# Reshaping an antibody against a Croceicoccus N-acetyltransferase

Our target was an N-acetyltransferase from Croceicoccus, with this sequence: MNLPPQLPCELAIITERLVLRPPRLGDFDEFYEAARSMPPIVRGSPPIDRGTAWAKFTRNCGLWALLGYGIFIVTDRRDGSYLGDTGLARFGRSIEAMNEAAEAAWVMLEKARRRGIAHEAAQAAHSWFFERFGPQRTICMIDPENAPSLSLAARLGYRPFGQGTHEGGDVILLERLT

The binder was an antibody Fv, with a heavy chain (HC) and a light chain (LC), and it began as: VH: EVQLQQSGPVLVKPGASVKISCKASGYTLTDYFLHWVRQSNGKSLEWIGRILDGFGIISYKHNFKDKASLTVDKSSSTAYMELHSLTSEDSAVYYCAREDGDYWGQGTTLTVSS VL: QAVVTQESALTTSPGETVTLTCRSSTGAVSDDEEFNWVQEKPDHLFTGLIAGTSERLPGVPARFSGSLIGDKAALTITGAQTEDEAIYFCALELPKEYVFGGGTKLTVL

Backbone model:
Amino acid sequence: MNLPPQLPCELAIITERLVLRPPRLGDFDEFYEAARSMPPIVRGSPPIDRGTAWAKFTRNCGLWALLGYGIFIVTDRRDGSYLGDTGLARFGRSIEAMNEAAEAAWVMLEKARRRGIAHEAAQAAHSWFFERFGPQRTICMIDPENAPSLSLAARLGYRPFGQGTHEGGDVILLERLT
Amino acid sequence: EVQLQQSGPVLVKPGASVKISCKASGYTLTDYFLHWVRQSNGKSLEWIGRILDGFGIISYKHNFKDKASLTVDKSSSTAYMELHSLTSEDSAVYYCAREDGDYWGQGTTLTVSS
Amino acid sequence: QAVVTQESALTTSPGETVTLTCRSSTGAVSDDEEFNWVQEKPDHLFTGLIAGTSERLPGVPARFSGSLIGDKAALTITGAQTEDEAIYFCALELPKEYVFGGGTKLTVL
Repeated sequence: MNLPPQLPCELAIITERLVLRPPRLGDFDEFYEAARSMPPIVRGSPPIDRGTAWAKFTRNCGLWALLGYGIFIVTDRRDGSYLGDTGLARFGRSIEAMNEAAEAAWVMLEKARRRGIAHEAAQAAHSWFFERFGPQRTICMIDPENAPSLSLAARLGYRPFGQGTHEGGDVILLERLT
Repeated sequence: EVQLQQSGPVLVKPGASVKISCKASGYTLTDYFLHWVRQSNGKSLEWIGRILDGFGIISYKHNFKDKASLTVDKSSSTAYMELHSLTSEDSAVYYCAREDGDYWGQGTTLTVSS
Repeated sequence: QAVVTQESALTTSPGETVTLTCRSSTGAVSDDEEFNWVQEKPDHLFTGLIAGTSERLPGVPARFSGSLIGDKAALTITGAQTEDEAIYFCALELPKEYVFGGGTKLTVL
């Protein structure tokens, strides 16, 4: 199978308040700070270490080259400040159901939460994906105690389809059919 | 415009059960967490629980998990809280509130009198 | 079992800056602990002000701001107005519950 062409570094999605773009090497430090601030699925787990964050960051970069789509860095349109990341990818999950479609993910800095930024970014990434690759089922998995992520998924049109375990914690499996 | 309209005041005897309603308009009730909170006679607010009906997720504060039952009727856009085995200590004003506390119902006064 | 403590009452004057505080019995403030602020006016009129410790909710006047000061959450009213006379509750949002404080009665003279 031929891999899709690598997307140019100048790819950008422009929204009312945001610019979504593929990751650059210089994004790692802010990616790492955002990742280490996230509540763990297993209560009491230590924050993600830098080496694990690096592996996830470089995976996200590599998935762009392999898939032709991936996780965008979300920046403020006015000043370019880092706000978080979101997009769709295939992550090779141990849960078989999670390998059947493109999986949505999002991580937003606290300053970007509850201002509708996460919804604007995730909706734009979904719209870009559907325009580029056609309408299709997408999936995500969320800790059932992660109220902000559950609320975002609901507003994006996701609905539950299953349950699983990820990194030692329970997750709800969600799908969006259109 | 978002509105949460609660049912009227209730007077009951100890041991009874009651069902308090919260009718939502201006948004899709099943896609947002709805919280239930009570205020007893000038005291602090107590969180009872929350429901995200579209996902089948219900959480209760531990001391209310046998006292309260949260449901939603999607067709009427109405949330319900049923309170069981009432005592005079359950006399309070009960509120529904959306997700971040941005919209509150007007309150339902429950009086449990022997 | 966390306890949230607020000042019982504060007095300010129109145009002054006043800060209400909210302390958790758990002591440390972390990213998985968030404070919300709610205003109660006469006849049980509750209005959300601040969510997520610092996010002003839609329609809330710009004079209201939320922050962390050391181990406390703070609600700051910059340029208090007479209509700000109310009871202000903070709530600590934990992973599985909320805990409300006792409320601060703000008087604006």

The site had two faces. One was highly charged, running from Glu110 to Arg115. The other centred on a helix bearing Ala147, Leu150, Ser151, Ala154 and Arg155, with Pro160 and Leu174 on nearby strands.

Antibody residues are marked HC or LC, and numbering runs sequentially along each chain. All the structures and binding effects here were predicted by computation; none was measured.

## HC CDR1 and CDR2

We began with HC Tyr32Ile, swapping out a ring that lay against target Arg155. The variant came out far behind the start in the prediction. It had no reliable bound structure, which suggested that a short, branched side chain could not replace a flat ring beside arginine. The starting design remained our reference, the best so far.

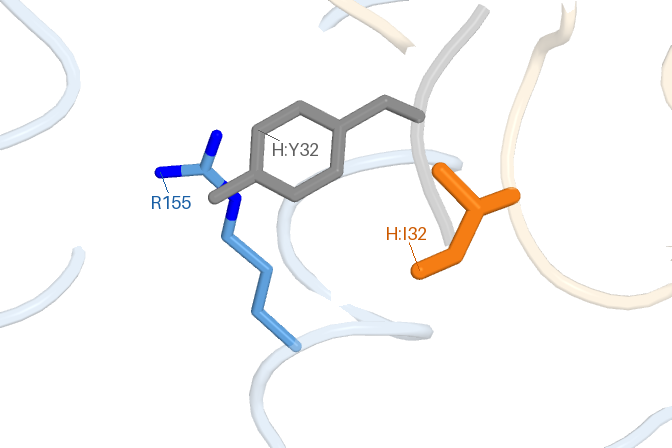
HC Tyr32Ile beside target Arg155, with the old side chain gray, the new one orange and the target blue. Dashes in these pictures mark polar contacts in a single prediction; only those that persist from model to model count as bonds in the text.

Next, HC Tyr32Met changed the same ring, while HC Arg50Leu replaced a residue that grazed target Glu145 and Ala147. By the model, binding was far less likely, and the antibody could not be placed with confidence. Flexible methionine may also have been a poor substitute for the ring, though the second swap clouded that reading.

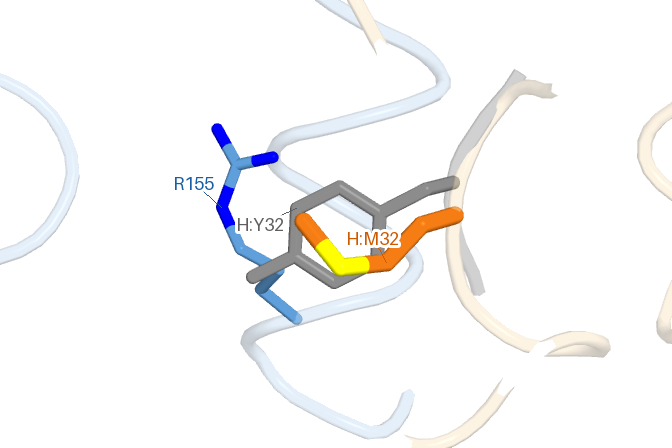
HC Tyr32Met near target Arg155, laid onto the earlier design's pose.

HC Phe55Tyr added a hydroxyl to a ring nestled among target Leu150, Ala153, Ala154, Tyr158, Pro160 and Leu174. With it came LC Ala51Ile, at a framework position brushing target Arg114. This pair came out behind in the prediction. The tyrosine kept the packing and hydrogen-bonded to the backbone of target Ala154 and Tyr158, while the isoleucine skimmed target Arg115. Elsewhere, LC Glu34 lost its salt bridge to target Arg113. That loss, or the cost of burying a hydroxyl, may have outweighed the new bonds.

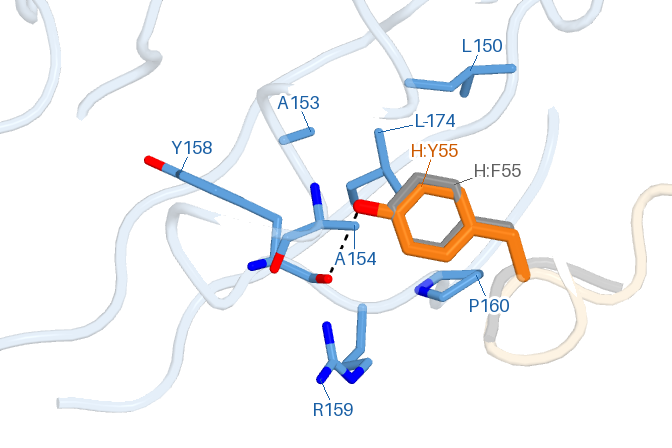
HC Phe55Tyr among target Leu150, Ala154, Tyr158 and Pro160.

## Around the target's arginines

HC Tyr32Trp enlarged the ring on target Arg155. Alongside it, LC Glu34Lys reversed a charge that bridged to target Arg113 and Arg114 but sat near the like-charged Glu110. The variant came out ahead in the prediction, and both swaps entered the reference. Tryptophan reached target Arg115 as well as Arg155, and the lysine lightly touched Glu110. Broader packing or relief of repulsion could each have helped.

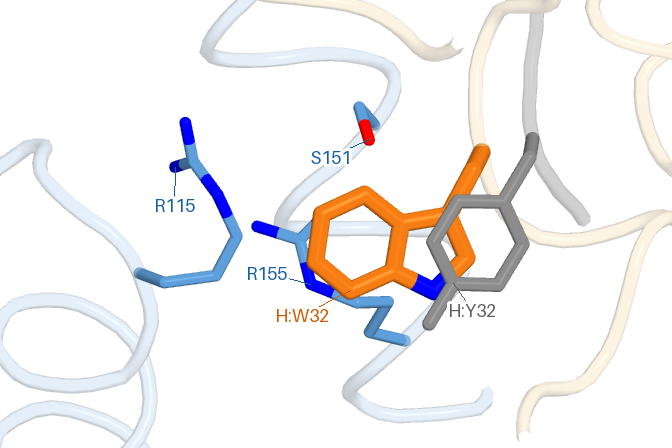
HC Tyr32Trp with target Arg115, Ser151 and Arg155.

Then HC Trp32Tyr shrank that ring again, while HC Asp31Glu lengthened an acid that rested on target Ala154 and Arg155 and paired with Arg159. The prediction put this about level with the reference, so neither swap was kept. Both new residues touched only target Arg155, hinting that the lost contacts were dispensable or that the swaps offset each other.

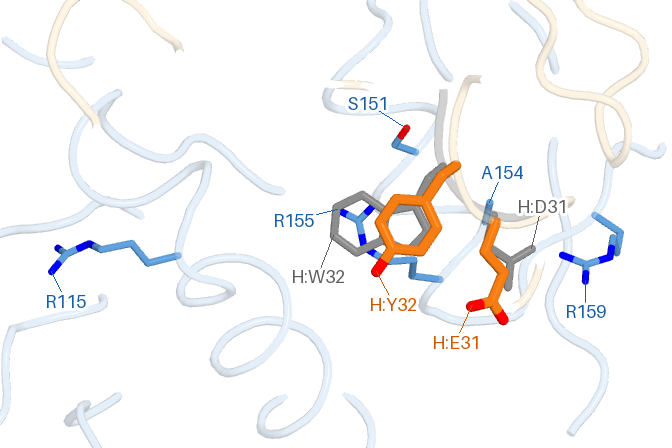
HC Asp31Glu and HC Trp32Tyr with target Arg115, Ala154, Arg155 and Arg159.

The next variant combined HC Trp32Glu, HC Glu99Arg, HC Asp102Trp and LC Pro95Lys. On the target, the tryptophan had contacted Arg115 and Arg155, the glutamate had bonded to Ser151 and Arg155, the aspartate had paired with Arg115, and the proline had leaned on Arg43. It was far less likely to bind, by the model, and gave no trustworthy complex. Putting arginine opposite arginine was one plausible cause among several.

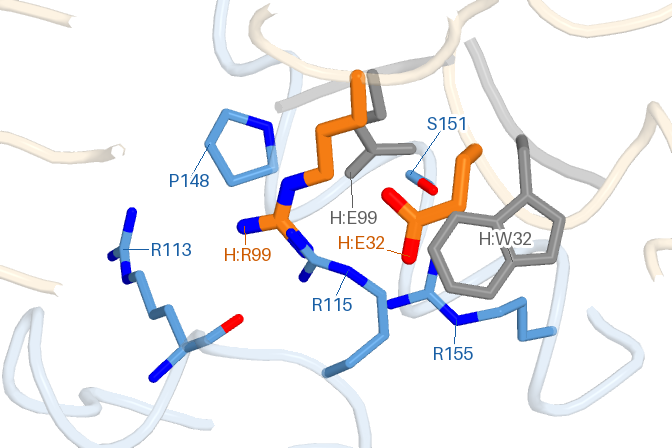
HC Glu99Arg and HC Trp32Glu near target Arg115, Ser151 and Arg155, laid onto the earlier design's pose.

HC Arg98Ser removed a positive charge near target Arg115, and HC Asp100Ala removed a salt bridge to it. They came with LC Leu57Phe, at a position without steady contact, and LC Pro95Glu, beside target Arg43. This set fell far behind in the prediction, with no dependable placement. Perhaps losing the acid cost more than easing the repulsion gained, but no swap was tested alone.

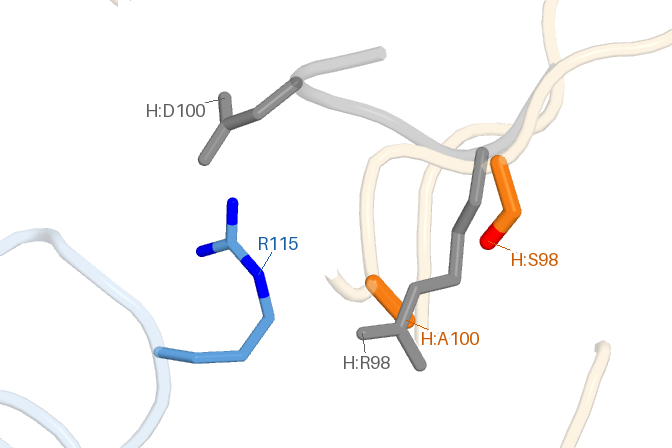
HC Asp100Ala and HC Arg98Ser with target Arg115.

## Along the helix and its neighbouring strands

HC Asp31Glu returned, again changing the partner of target Ala154, Arg155 and Arg159, now with HC Thr28Ile, whose threonine made no lasting contact. By the model, this variant was more likely to bind, and it became the reference. The glutamate lay against target Ala154 and Arg155 without the salt bridge, and the isoleucine found no steady partner. The contacts did not explain the gain.

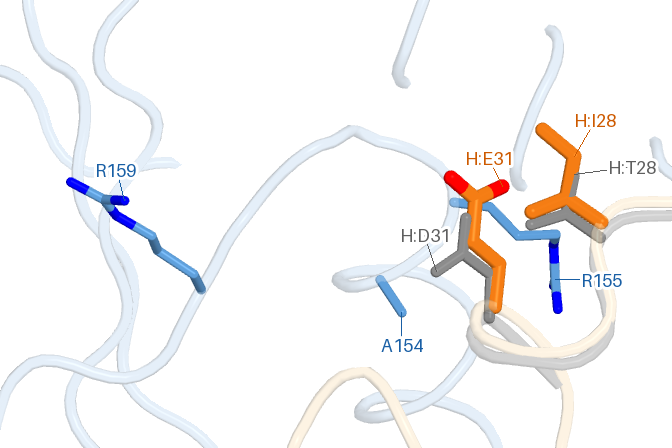
HC Asp31Glu and HC Thr28Ile with target Ala154, Arg155 and Arg159.

HC Leu52Phe and HC Phe55His altered two residues covering the hydrophobic patch around target Leu150. They were joined by LC Lys34Leu, at the edge of target Glu110, and LC Pro95Val, against target Arg43. The prediction left the variant far behind, without a convincing complex. Crowding by phenylalanine, or a polar histidine on a greasy surface, might have contributed.

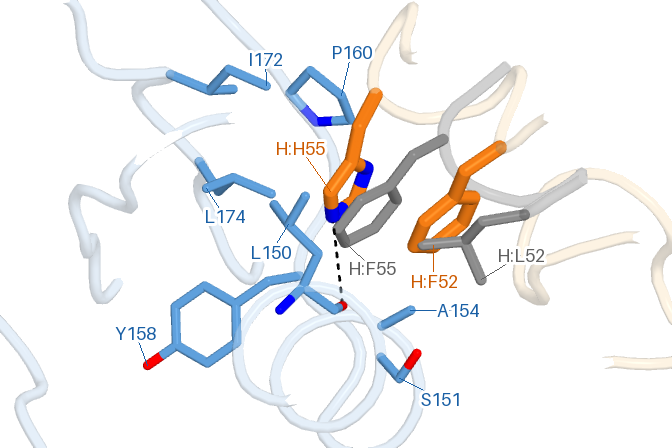
HC Phe55His and HC Leu52Phe with target Leu150, Tyr158, Pro160 and Leu174.

HC Glu31Thr and HC Trp32Asp replaced neighbours of target Arg155. The same variant carried HC Arg50Tyr, where arginine just reached target Ala147, and LC Ala51Asp, where alanine met target Arg114. Binding became far less likely, by the model, and the arrangement was uncertain. Every variant lacking an aromatic ring at HC position 32 had now fared this way, suggesting that even a complementary charge was no substitute.

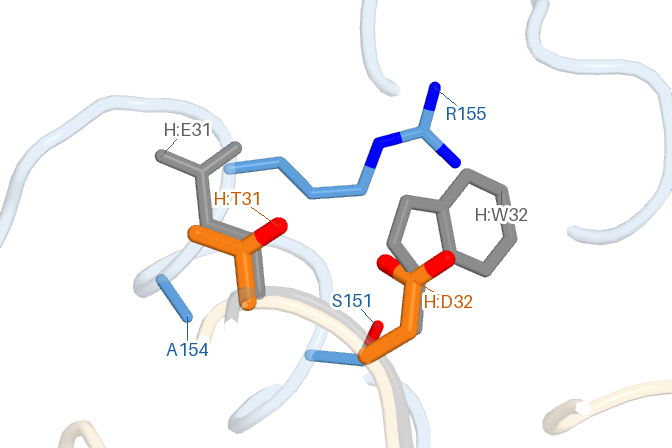
HC Glu31Thr and HC Trp32Asp with target Ser151, Ala154 and Arg155.

HC Phe55Tyr was tried again on the hydrophobic patch, with LC Asp32Glu, LC Gly52Glu and LC Lys96Arg. On the target, the aspartate had grazed Pro39, the glycine had brushed Glu110 and Arg114, and the lysine had paired with Glu145. The variant came out far behind in the prediction. Tyrosine made the same backbone bonds and arginine preserved the pairing, but HC Asp100 lost its salt bridge to target Arg114, and LC Ala51 its packing there. The new LC Glu52, close to target Glu110, may have unsettled this charged face.

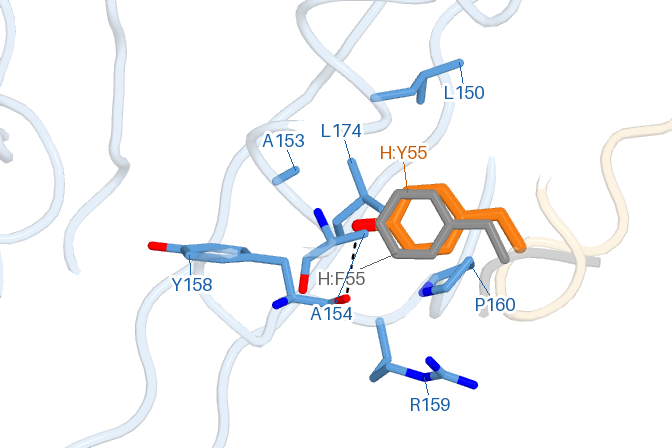
HC Phe55Tyr with target Leu150, Ala154, Tyr158 and Leu174.

## Target Ser151 and the exposed backbone

HC Glu99Asp shortened the acid bonded to target Ser151 and Arg155, while LC Gly52Ser added a side chain near target Glu110 and Arg114. This variant was far less likely to bind, by the model. The aspartate held no steady contact, the serine only skimmed target Arg114, and LC Ala51 no longer rested on that arginine. Reach, as well as charge, probably mattered at HC position 99.

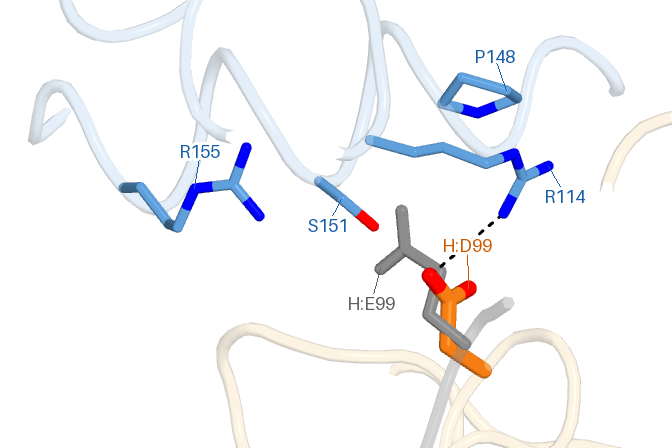
HC Glu99Asp with target Arg114, Ser151 and Arg155.

HC Phe33Trp, on its own, enlarged a ring lying on target Ala147, Leu150 and Ser151. It came out ahead in the prediction and joined the reference. Tryptophan still covered target Ala147 and Leu150 and now hydrogen-bonded to the Ala147 backbone, while HC Leu52 picked up target Ser151. The likely advantage was the indole NH, a donor that phenylalanine lacks.

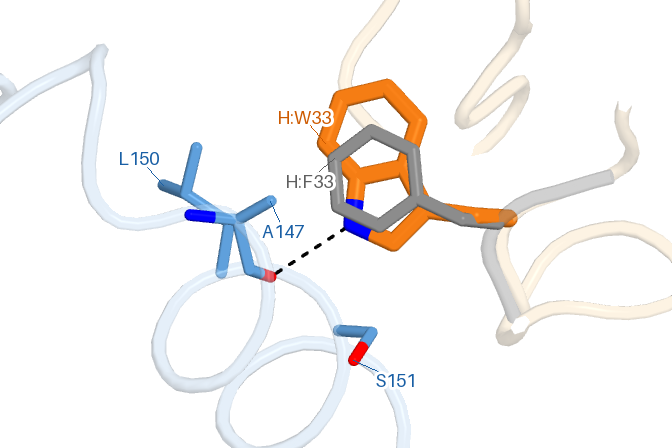
HC Phe33Trp with target Ala147, Leu150 and Ser151.

LC Glu55Asn neutralised an acid lying against target Glu110 and Lys111. It came with HC Gly54Ala, HC Gly101Leu and LC Ser54Thr, all at positions without persistent contact. The model made this variant more likely to bind, and all four swaps were kept. Asparagine hydrogen-bonded to the backbone of target Glu110 and Arg113, alanine grazed target Ala154, and the other two stayed unengaged. Salt bridges also formed from LC Lys34 to target Glu110 and from LC Glu93 to target Arg114. Trading an acid for an amide beside a glutamate plausibly helped, though its share could not be isolated.

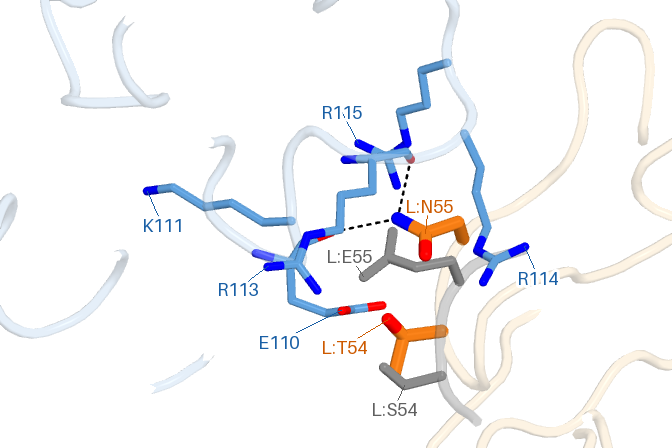
LC Glu55Asn and LC Ser54Thr with target Glu110, Lys111, Arg113 and Arg114.

## The whole interface

That variant was the best overall, far ahead of the start in the prediction. It carried HC Thr28Ile, Asp31Glu, Tyr32Trp, Phe33Trp, Gly54Ala and Gly101Leu, with LC Glu34Lys, Ser54Thr and Glu55Asn.

Its sequence was: VH: EVQLQQSGPVLVKPGASVKISCKASGYILTEWWLHWVRQSNGKSLEWIGRILDAFGIISYKHNFKDKASLTVDKSSSTAYMELHSLTSEDSAVYYCAREDLDYWGQGTTLTVSS VL: QAVVTQESALTTSPGETVTLTCRSSTGAVSDDEKFNWVQEKPDHLFTGLIAGTTNRLPGVPARFSGSLIGDKAALTITGAQTEDEAIYFCALELPKEYVFGGGTKLTVL

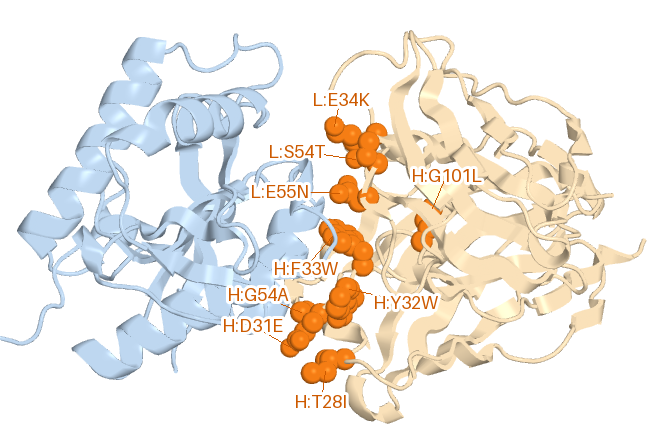
The final complex, with the target pale blue, the binder pale orange and side chains that differ from the start as orange spheres.

So what did this target want? Along its helix, the predictions favored an aromatic ring at HC 32 against target Arg155, tryptophan at HC 33 for the target's Ala147 backbone, and hydrophobic HC Leu52 and HC Phe55 over target Leu150.

Around that core, they favored matched charges: HC Glu99 reaching target Arg155, HC Asp100 and LC Glu93 meeting target Arg114, and LC Lys34 and LC Lys96 facing target Glu110 and Glu145, respectively. Neutral LC Asn55 supplied backbone hydrogen bonds.

The predictions argued against losing the ring at HC 32, making HC 55 more polar, and shortening or removing the HC CDR3 acids, though only the first of those warnings was backed by a swap made alone.